A binder at this site has to satisfy exposed backbone groups along the edge of a β-sheet while covering hydrophobic patches bordered by charged residues. The target is the acetolactate synthase small subunit from Alphaproteobacteria, and the binder is a 79-residue miniprotein. Every structure and effect described here comes from a computer model's assessment of the interface, not from measurement.

Target sequence: MPNQKKEKHTISVLVNDEPGALARVIGLFSGRGYNIDSLTVAPVNLSKKYSRIIIVTSGTKMIIEQIIHSLERLIQVKKVIDLTPDNSTNERELALIKIFLRNNNSVLLKKLIKKYKAKLIFNNSRKYAFEITNSPDIINSFISELNKIGTIDVSRTGLIAILKN

Starting binder: MSERTRRRLQYLLFLIVEAVERGDLRRARRYIRRIARVARRAGLNVFIDVDEDNFHYQFDFISPDVILHYNLKMRGYRQ

In silico complex, binder last:
């Protein structure tokens, strides 16, 4: 099928987080040419044994099936779930952004804060910090515009989504 | 961004994680510098936050057409 539609999928991978487990998951994507648009990893709360990996990848339906099957075969992988929501409104990301403004760009900054509905956390002289919760694309647009008017520092959660069922 | 660049960034991410899992933080730092260089040469905005004491590594590589985000809260290494 020469024109199969590529779709963005969010995949949750629960791993027994022994040394090498995360590298094997990432190595699977690297070695087989699968895309990683976003990857987050954290220990599962209260458990020191398991970690959860959230992977956003792009591919055809066939490629996504291959990815899931390949992940399920890894010894350290306990569970693989495709979290891809029906509706993009079920996806969110939070970012904390600091900016040190170049020049006197405070008017432009205030316009960007209003446009993106960012919440000011603090400001001190030409240093500002914001919180923004939105889709990753909108957060990326905000970061890109801020980078034009100052030096920025970003901490972001990565994509989270609510399962429909 | 070219598929070659994407593969190179993903391979460097693998090398960083492998180094951290082995406790070779000097090697991890070398690969972190390299992934940043590759991303910048590809025209991406690069944002990196490293907390070695807690094994937290965050990478954002962003342009109008590309969004790559890697946020790794790792358990550390086995001695």
């Amino acid at each position: 099928m020469p024109n199969q539609k590529k779709e963005k999928h969010t995949i949750s991978v629960l791993v027994n987080d022994e040394p090498g487990a995360l590298a094997r998951v990432i190595g699977l994507f690297s070695g087989r040419g699968y895309n990683i648009d976003s990857l987050t990893v954290a220990p599962v709360n209260l458990s020191k044994k398991y970690s959860r990996i959230i992977i956003v990848t792009s591919g055809t339906k066939m490629i996504i099936e291959q990815i899931i099957h390949s992940l399920e075969r890894l010894i350290q992988v306990k569970k693989v779930i495709d979290l891809t929501p029906d509706n993009s409104t079920n996806e969110r990301e939070l970012a904390l952004i600091k900016i040190f403004l170049r020049n006197n760009n405070s008017v432009l900054l205030k316009k960007l804060i209003k446009k993106y509905k960012a919440k000011l956390i603090f400001n001190n002289s030409r240093k500002y910090a914001f919180e923004i919760t939105n889709s990753p694309d909108i957060i990326n647009s905000f970061i890109s515009e801020l980078n034009k008017i100052g030096t920025i520092d970003v901490s972001r959660t990565g994509l989270i989504a609510i399962l429909k069922n | 961004m070219s598929e070659r660049t994407r593969r190179r960034l993903q391979y460097l991410l693998f090398l960083i994680v492998e180094a951290v899992e082995r406790g070779d933080l000097r090697r991890a730092r070398r690969y972190i510098r390299r992934i940043a260089r590759v991303a910048r040469r590809a025209g991406l905005n690069v944002f990196i936050d490293v907390d070695e004491d807690n094994f937290h590594y965050q990478f954002d590589f962003i342009s109008p057409d590309v969004i790559l985000h890697y946020n790794l809260k790792m358990r550390g290494y086995r001695q």

The binder's strand 3 pairs with the target strand running from D37 to V41. Its helix 1 lies against target L22, A23 and I26, and its strand 2 reaches target V154 and R156. Each round mutates the best design so far, the parent, and only an improvement is carried forward.

## Round 1: Along strand 3

What does I67L+N71I+K73S do? The predicted effect is strongly negative. In the parent, binder I67 touches target N140, while binder N71 and K73 pair with the target backbone. The variant cannot be placed reliably, so the damage cannot be traced to a particular contact.

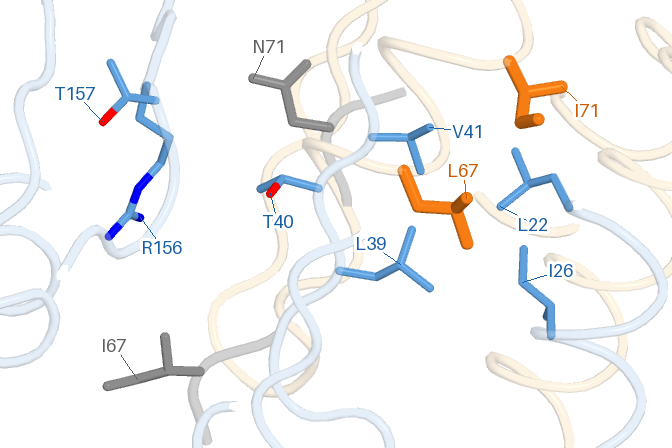
N71I and I67L overlaid on the parent's pose near target L39, T40 and V41, with old side chains gray, new ones orange and target residues blue. Here and below, any dashes link polar atoms that lie close in one sampled model; the text goes by what most predictions agree on, which may be fewer bonds.

## Round 2: Changing charged residues

How does E21M+D60E+L68I+R75Y fare? It is predicted to bind far worse. Methionine loses the hydrogen bonds from binder E21 to the backbone of target G20, L22 and A23, at the start of a helix. Tyrosine gives up binder R75's salt bridge to target D17, and the other mutated residues only graze the target.

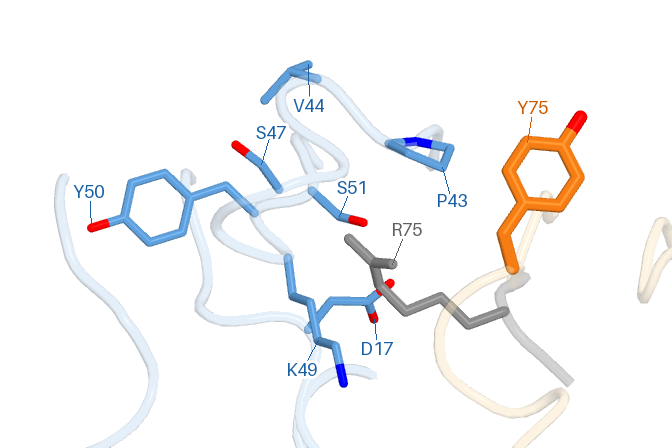
R75Y beside target D17, P43 and K49.

## Round 3: Helix and tail

What follows from Q10F+M74I+R75D+R78N? The modelled interface deteriorates sharply, leaving no dependable binding geometry. Phenylalanine cannot reproduce binder Q10's hydrogen bonds to the backbone of target Y34 and I36, and aspartate at binder position 75 may repel target D17. Either could contribute.

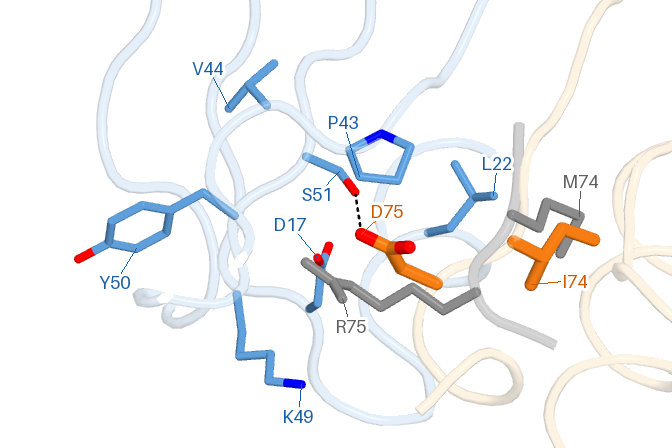
R75D and M74I with target D17, L22 and P43.

## Round 4: A histidine and an acid

Does L13H+Q58E help or hurt? It is predicted to be highly deleterious, and the binder's placement becomes uncertain. In the parent, L13 covers target I26, and Q58 bonds to the backbone of target V154 and R156. Polar histidine plausibly suits the hydrophobic patch poorly, though it is not tested alone.

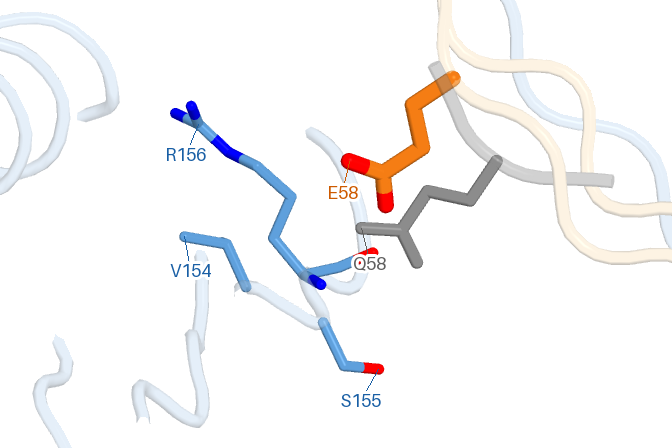
Q58E overlaid on the parent's pose near target V154, S155 and R156.

## Round 5: Rings and charges

What about Q10Y+H69K+Y70F+R75L? Predicted binding is much worse. Binder Y10 and F70 still contact target I36, and strand pairing survives. However, binder K69 puts a positive charge near target R156, and binder L75 cannot form the salt bridge to target D17, so electrostatics may be part of the cost.

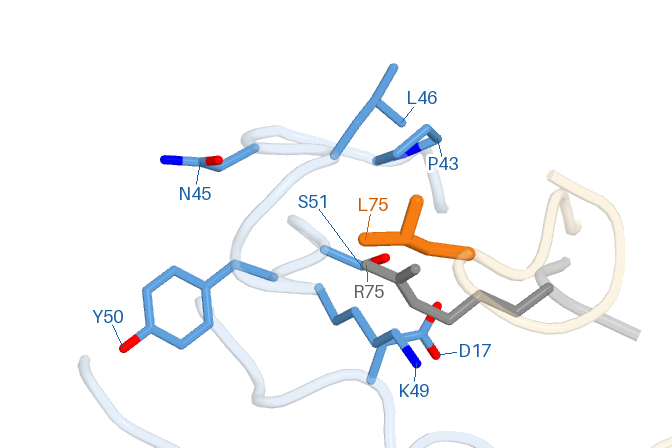
R75L among target D17, P43 and K49.

## Round 6: Longer side chains

Can the interface accommodate E18R+H69M+N71M+M74Y? The predicted effect is severely negative, and no reliable complex emerges. Binder H69 and N71 had hydrogen-bonded to the backbone of target G158 and R156, which methionine side chains are ill suited to do. Tyrosine may also crowd target L22, where binder M74 rested.

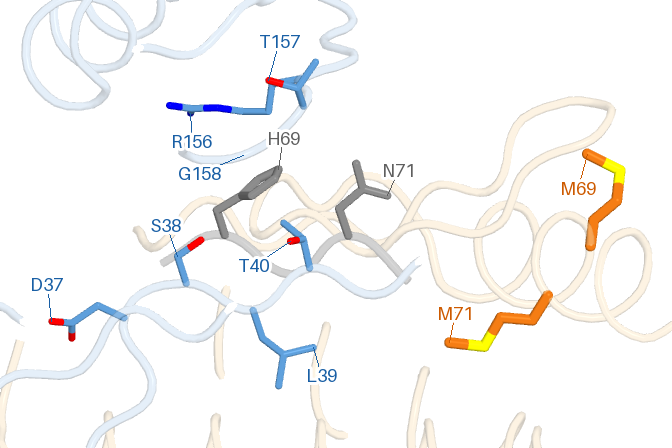
H69M and N71M overlaid on the parent's pose near target S38, T40 and R156.

## Round 7: Helix 1 and strand 1

What does Q10E+F47T bring? The modelled interface improves, and this variant becomes the parent. Binder E10 keeps a hydrogen bond to the backbone of target I36, while binder T47 largely withdraws from target I152. Binder R7 gains bonds to the backbone of target G33 and Y34, perhaps because the glutamate, one helical turn away, orients it.

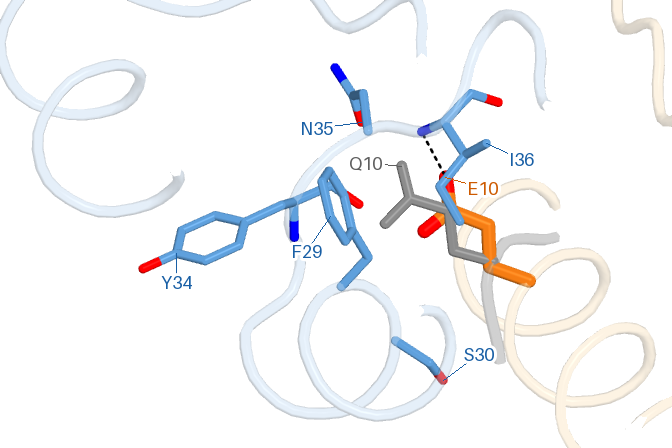
Q10E beside target Y34, N35 and I36.

## Round 8: Polar groups on the sheet

How does Q58E+D60N+H69S+K73Q compare? It is predicted to be beneficial, and all four mutations are kept. Binder E58 gains a hydrogen bond to target S155, and binder N60 to the backbone of target V154. Serine preserves strand pairing without leaning on target R156, and binder Q73 reaches target P43. The credit cannot be divided, but Q58E's presence here casts more suspicion on L13H in round 4.

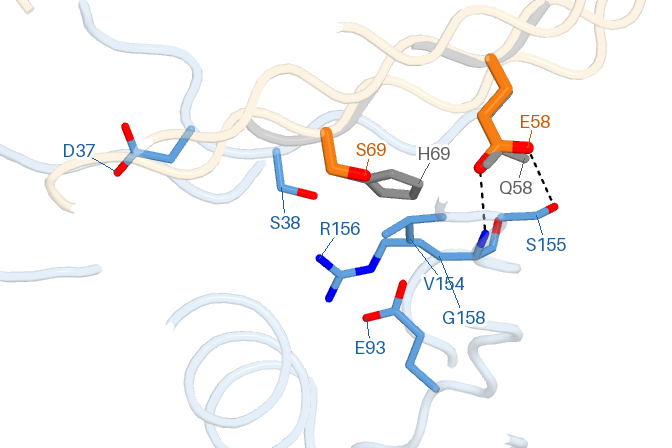
H69S and Q58E with target D37, S38, S155 and R156.

## Round 9: Two isoleucines and an amide

What happens with I62S+I67E+Q73N? The variant is predicted to bind worse. Binder I62 had covered target I143, N147 and I152, but serine makes no lasting contact, and binder E67 loses its predecessor's packing on target I143. Binder N73 retains the glutamine's contacts, so lost hydrophobic cover seems the likelier cause.

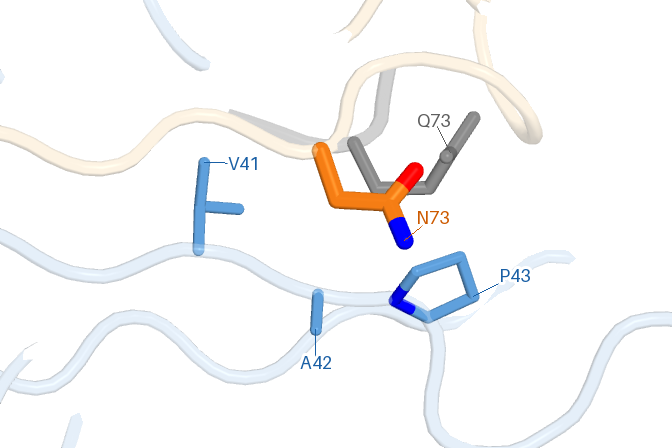
Q73N alongside target V41, A42 and P43.

## Round 10: Revisiting earlier residues

Where does E10Q+T47F+D53R lead? The predicted effect is negative. Binder F47 again rests on target I152, but binder R7 loses its bonds to target G33 and Y34. Since binder position 53 stays clear of the target, the result probably reflects undoing round 7.

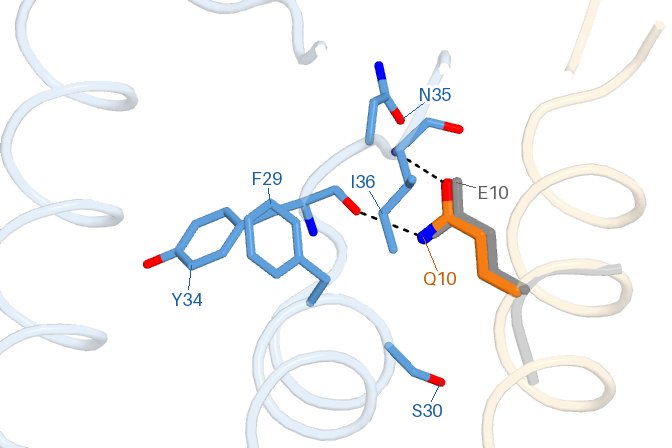
E10Q near target Y34, N35 and I36.

## Round 11: Similar sizes

Does Y11F+N71T+M74L matter? It is predicted to be neutral, so the parent stays. Binder T71 keeps the strand pairing and trades a hydrogen bond to target R156 for packing against target T157. Binder L74 only brushes target L22, and binder position 11 remains peripheral.

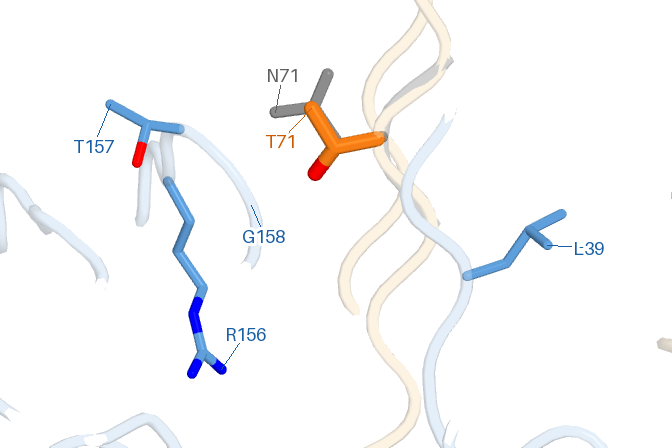
N71T with target L39, R156 and T157.

## Round 12: An isomer and a charge reversal

What is the effect of I62L+R75E? The modelled interface deteriorates. Binder L62 still covers target I143 and I152, though no longer N147. Binder E75 loses all the arginine's steady contacts, and repulsion from target D17 is a reasonable explanation.

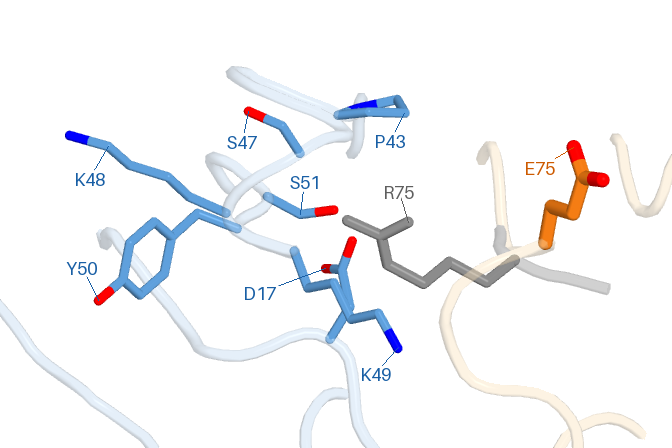
R75E with target D17, K49 and Y50.

## Round 13: Serines and aromatics

How does V17S+E21S+E58W+N60Y turn out? Predicted binding falls steeply. Binder S17 no longer reaches target I26, and binder S21 loses the hydrogen bonds at the start of the target helix. Binder Y60 contacts target S155 and R156, but binder W58 forfeits the bond to S155, and nearby hydrophobic packing thins.

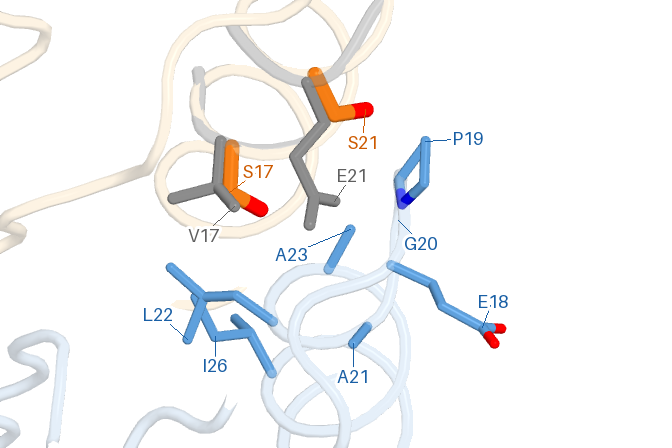
E21S and V17S near target G20, L22, A23 and I26.

## Round 14: Around the tail

What comes of E18M+R75I+Y77H? The predicted effect is roughly nil, and the parent is retained. The salt bridge and hydrogen bond to target D17 disappear, yet binder I75 lies against target D17, P43 and K49, and binder M18 gains contact with target A23. New packing may compensate, so the salt bridge appears dispensable in this setting.

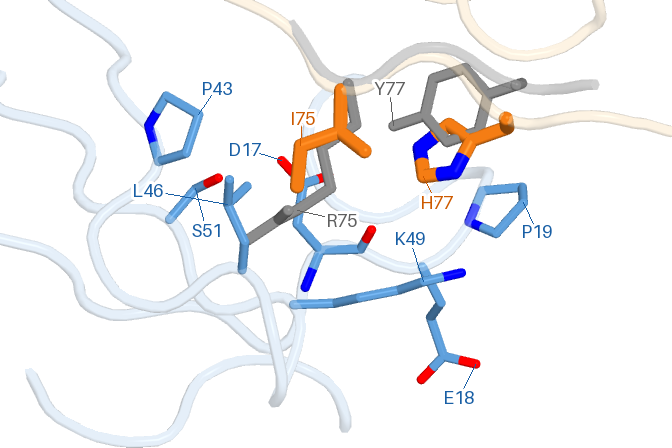
R75I and Y77H among target D17, P19, P43 and K49.

## Round 15: Shortening and branching

Does E10N+E21D+N71V+L72I shift the balance? The set is predicted to be neutral and is not adopted. Binder D21 still bonds to target G20, binder V71 maintains strand pairing, and binder I72 holds target L39 and V41 while releasing L22. Binder N10 bonds to target Y34 instead of I36. Gains elsewhere may offset the losses.

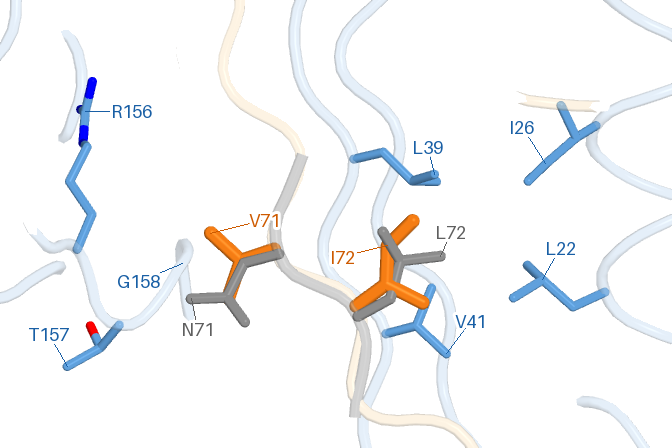
N71V and L72I with target L22, L39, V41 and T157.

## Round 16: Trimming strand 2

What does E18Q+I62V+S63G do? It is predicted to bind better and becomes the parent. Binder V62 touches the same target residues as isoleucine, while binder Q18 and G63 remain marginal. Binder N45 now meets target I152, and binder T47 bonds to the backbone of target V154. The sheet may settle differently, since the mutated residues' own contacts do not explain the gain.

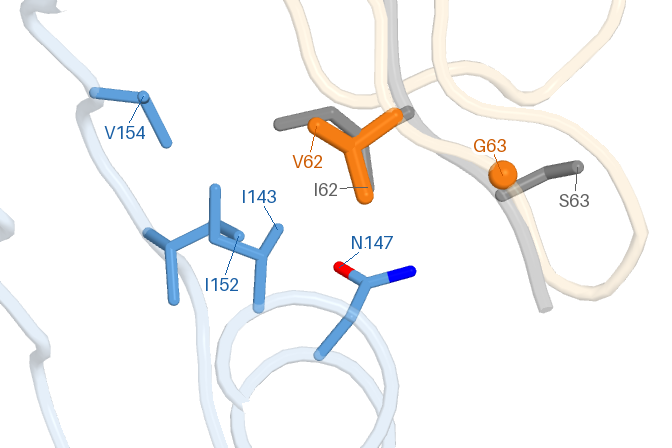
I62V and S63G near target I143, N147 and I152.

## What this target wants

The best design comes from round 16 and is predicted to bind far better than the start, with a confidently modelled interface. It carries Q10E+E18Q+F47T+Q58E+D60N+I62V+S63G+H69S+K73Q.

Final binder: MSERTRRRLEYLLFLIVQAVERGDLRRARRYIRRIARVARRAGLNVTIDVDEDNFHYEFNFVGPDVILSYNLQMRGYRQ

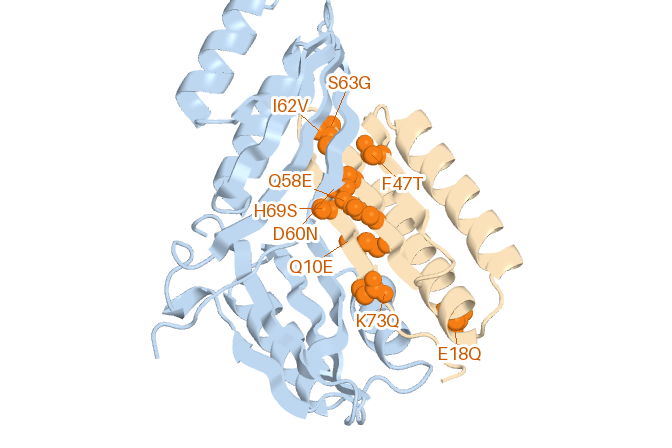
The final complex, with the target pale blue, the binder pale orange and side chains that differ from the start as orange spheres.

The predictions favor backbone pairing between binder positions 69, 71 and 73 and target D37, L39 and V41. Serine suits position 69, and 71 accepts asparagine, threonine or valine. Around this strand, they favor hydrophobic cover: binder L13, F14 and V17 on the target helix, L72 on target L22, L39 and V41, and V62 and I67 on target I143.

They also favor polar side chains that engage target backbone, notably binder R7, E10, E21, T47, E58 and N60. At binder position 75, arginine complements target D17, although isoleucine is tolerated in one combination.

Because mutations always come in groups, the warnings are inferences. The predictions argue against an acid at binder position 75, lysine at 69, polar replacements at 13, 17, 62 or 67, and removing the carboxylate at 21.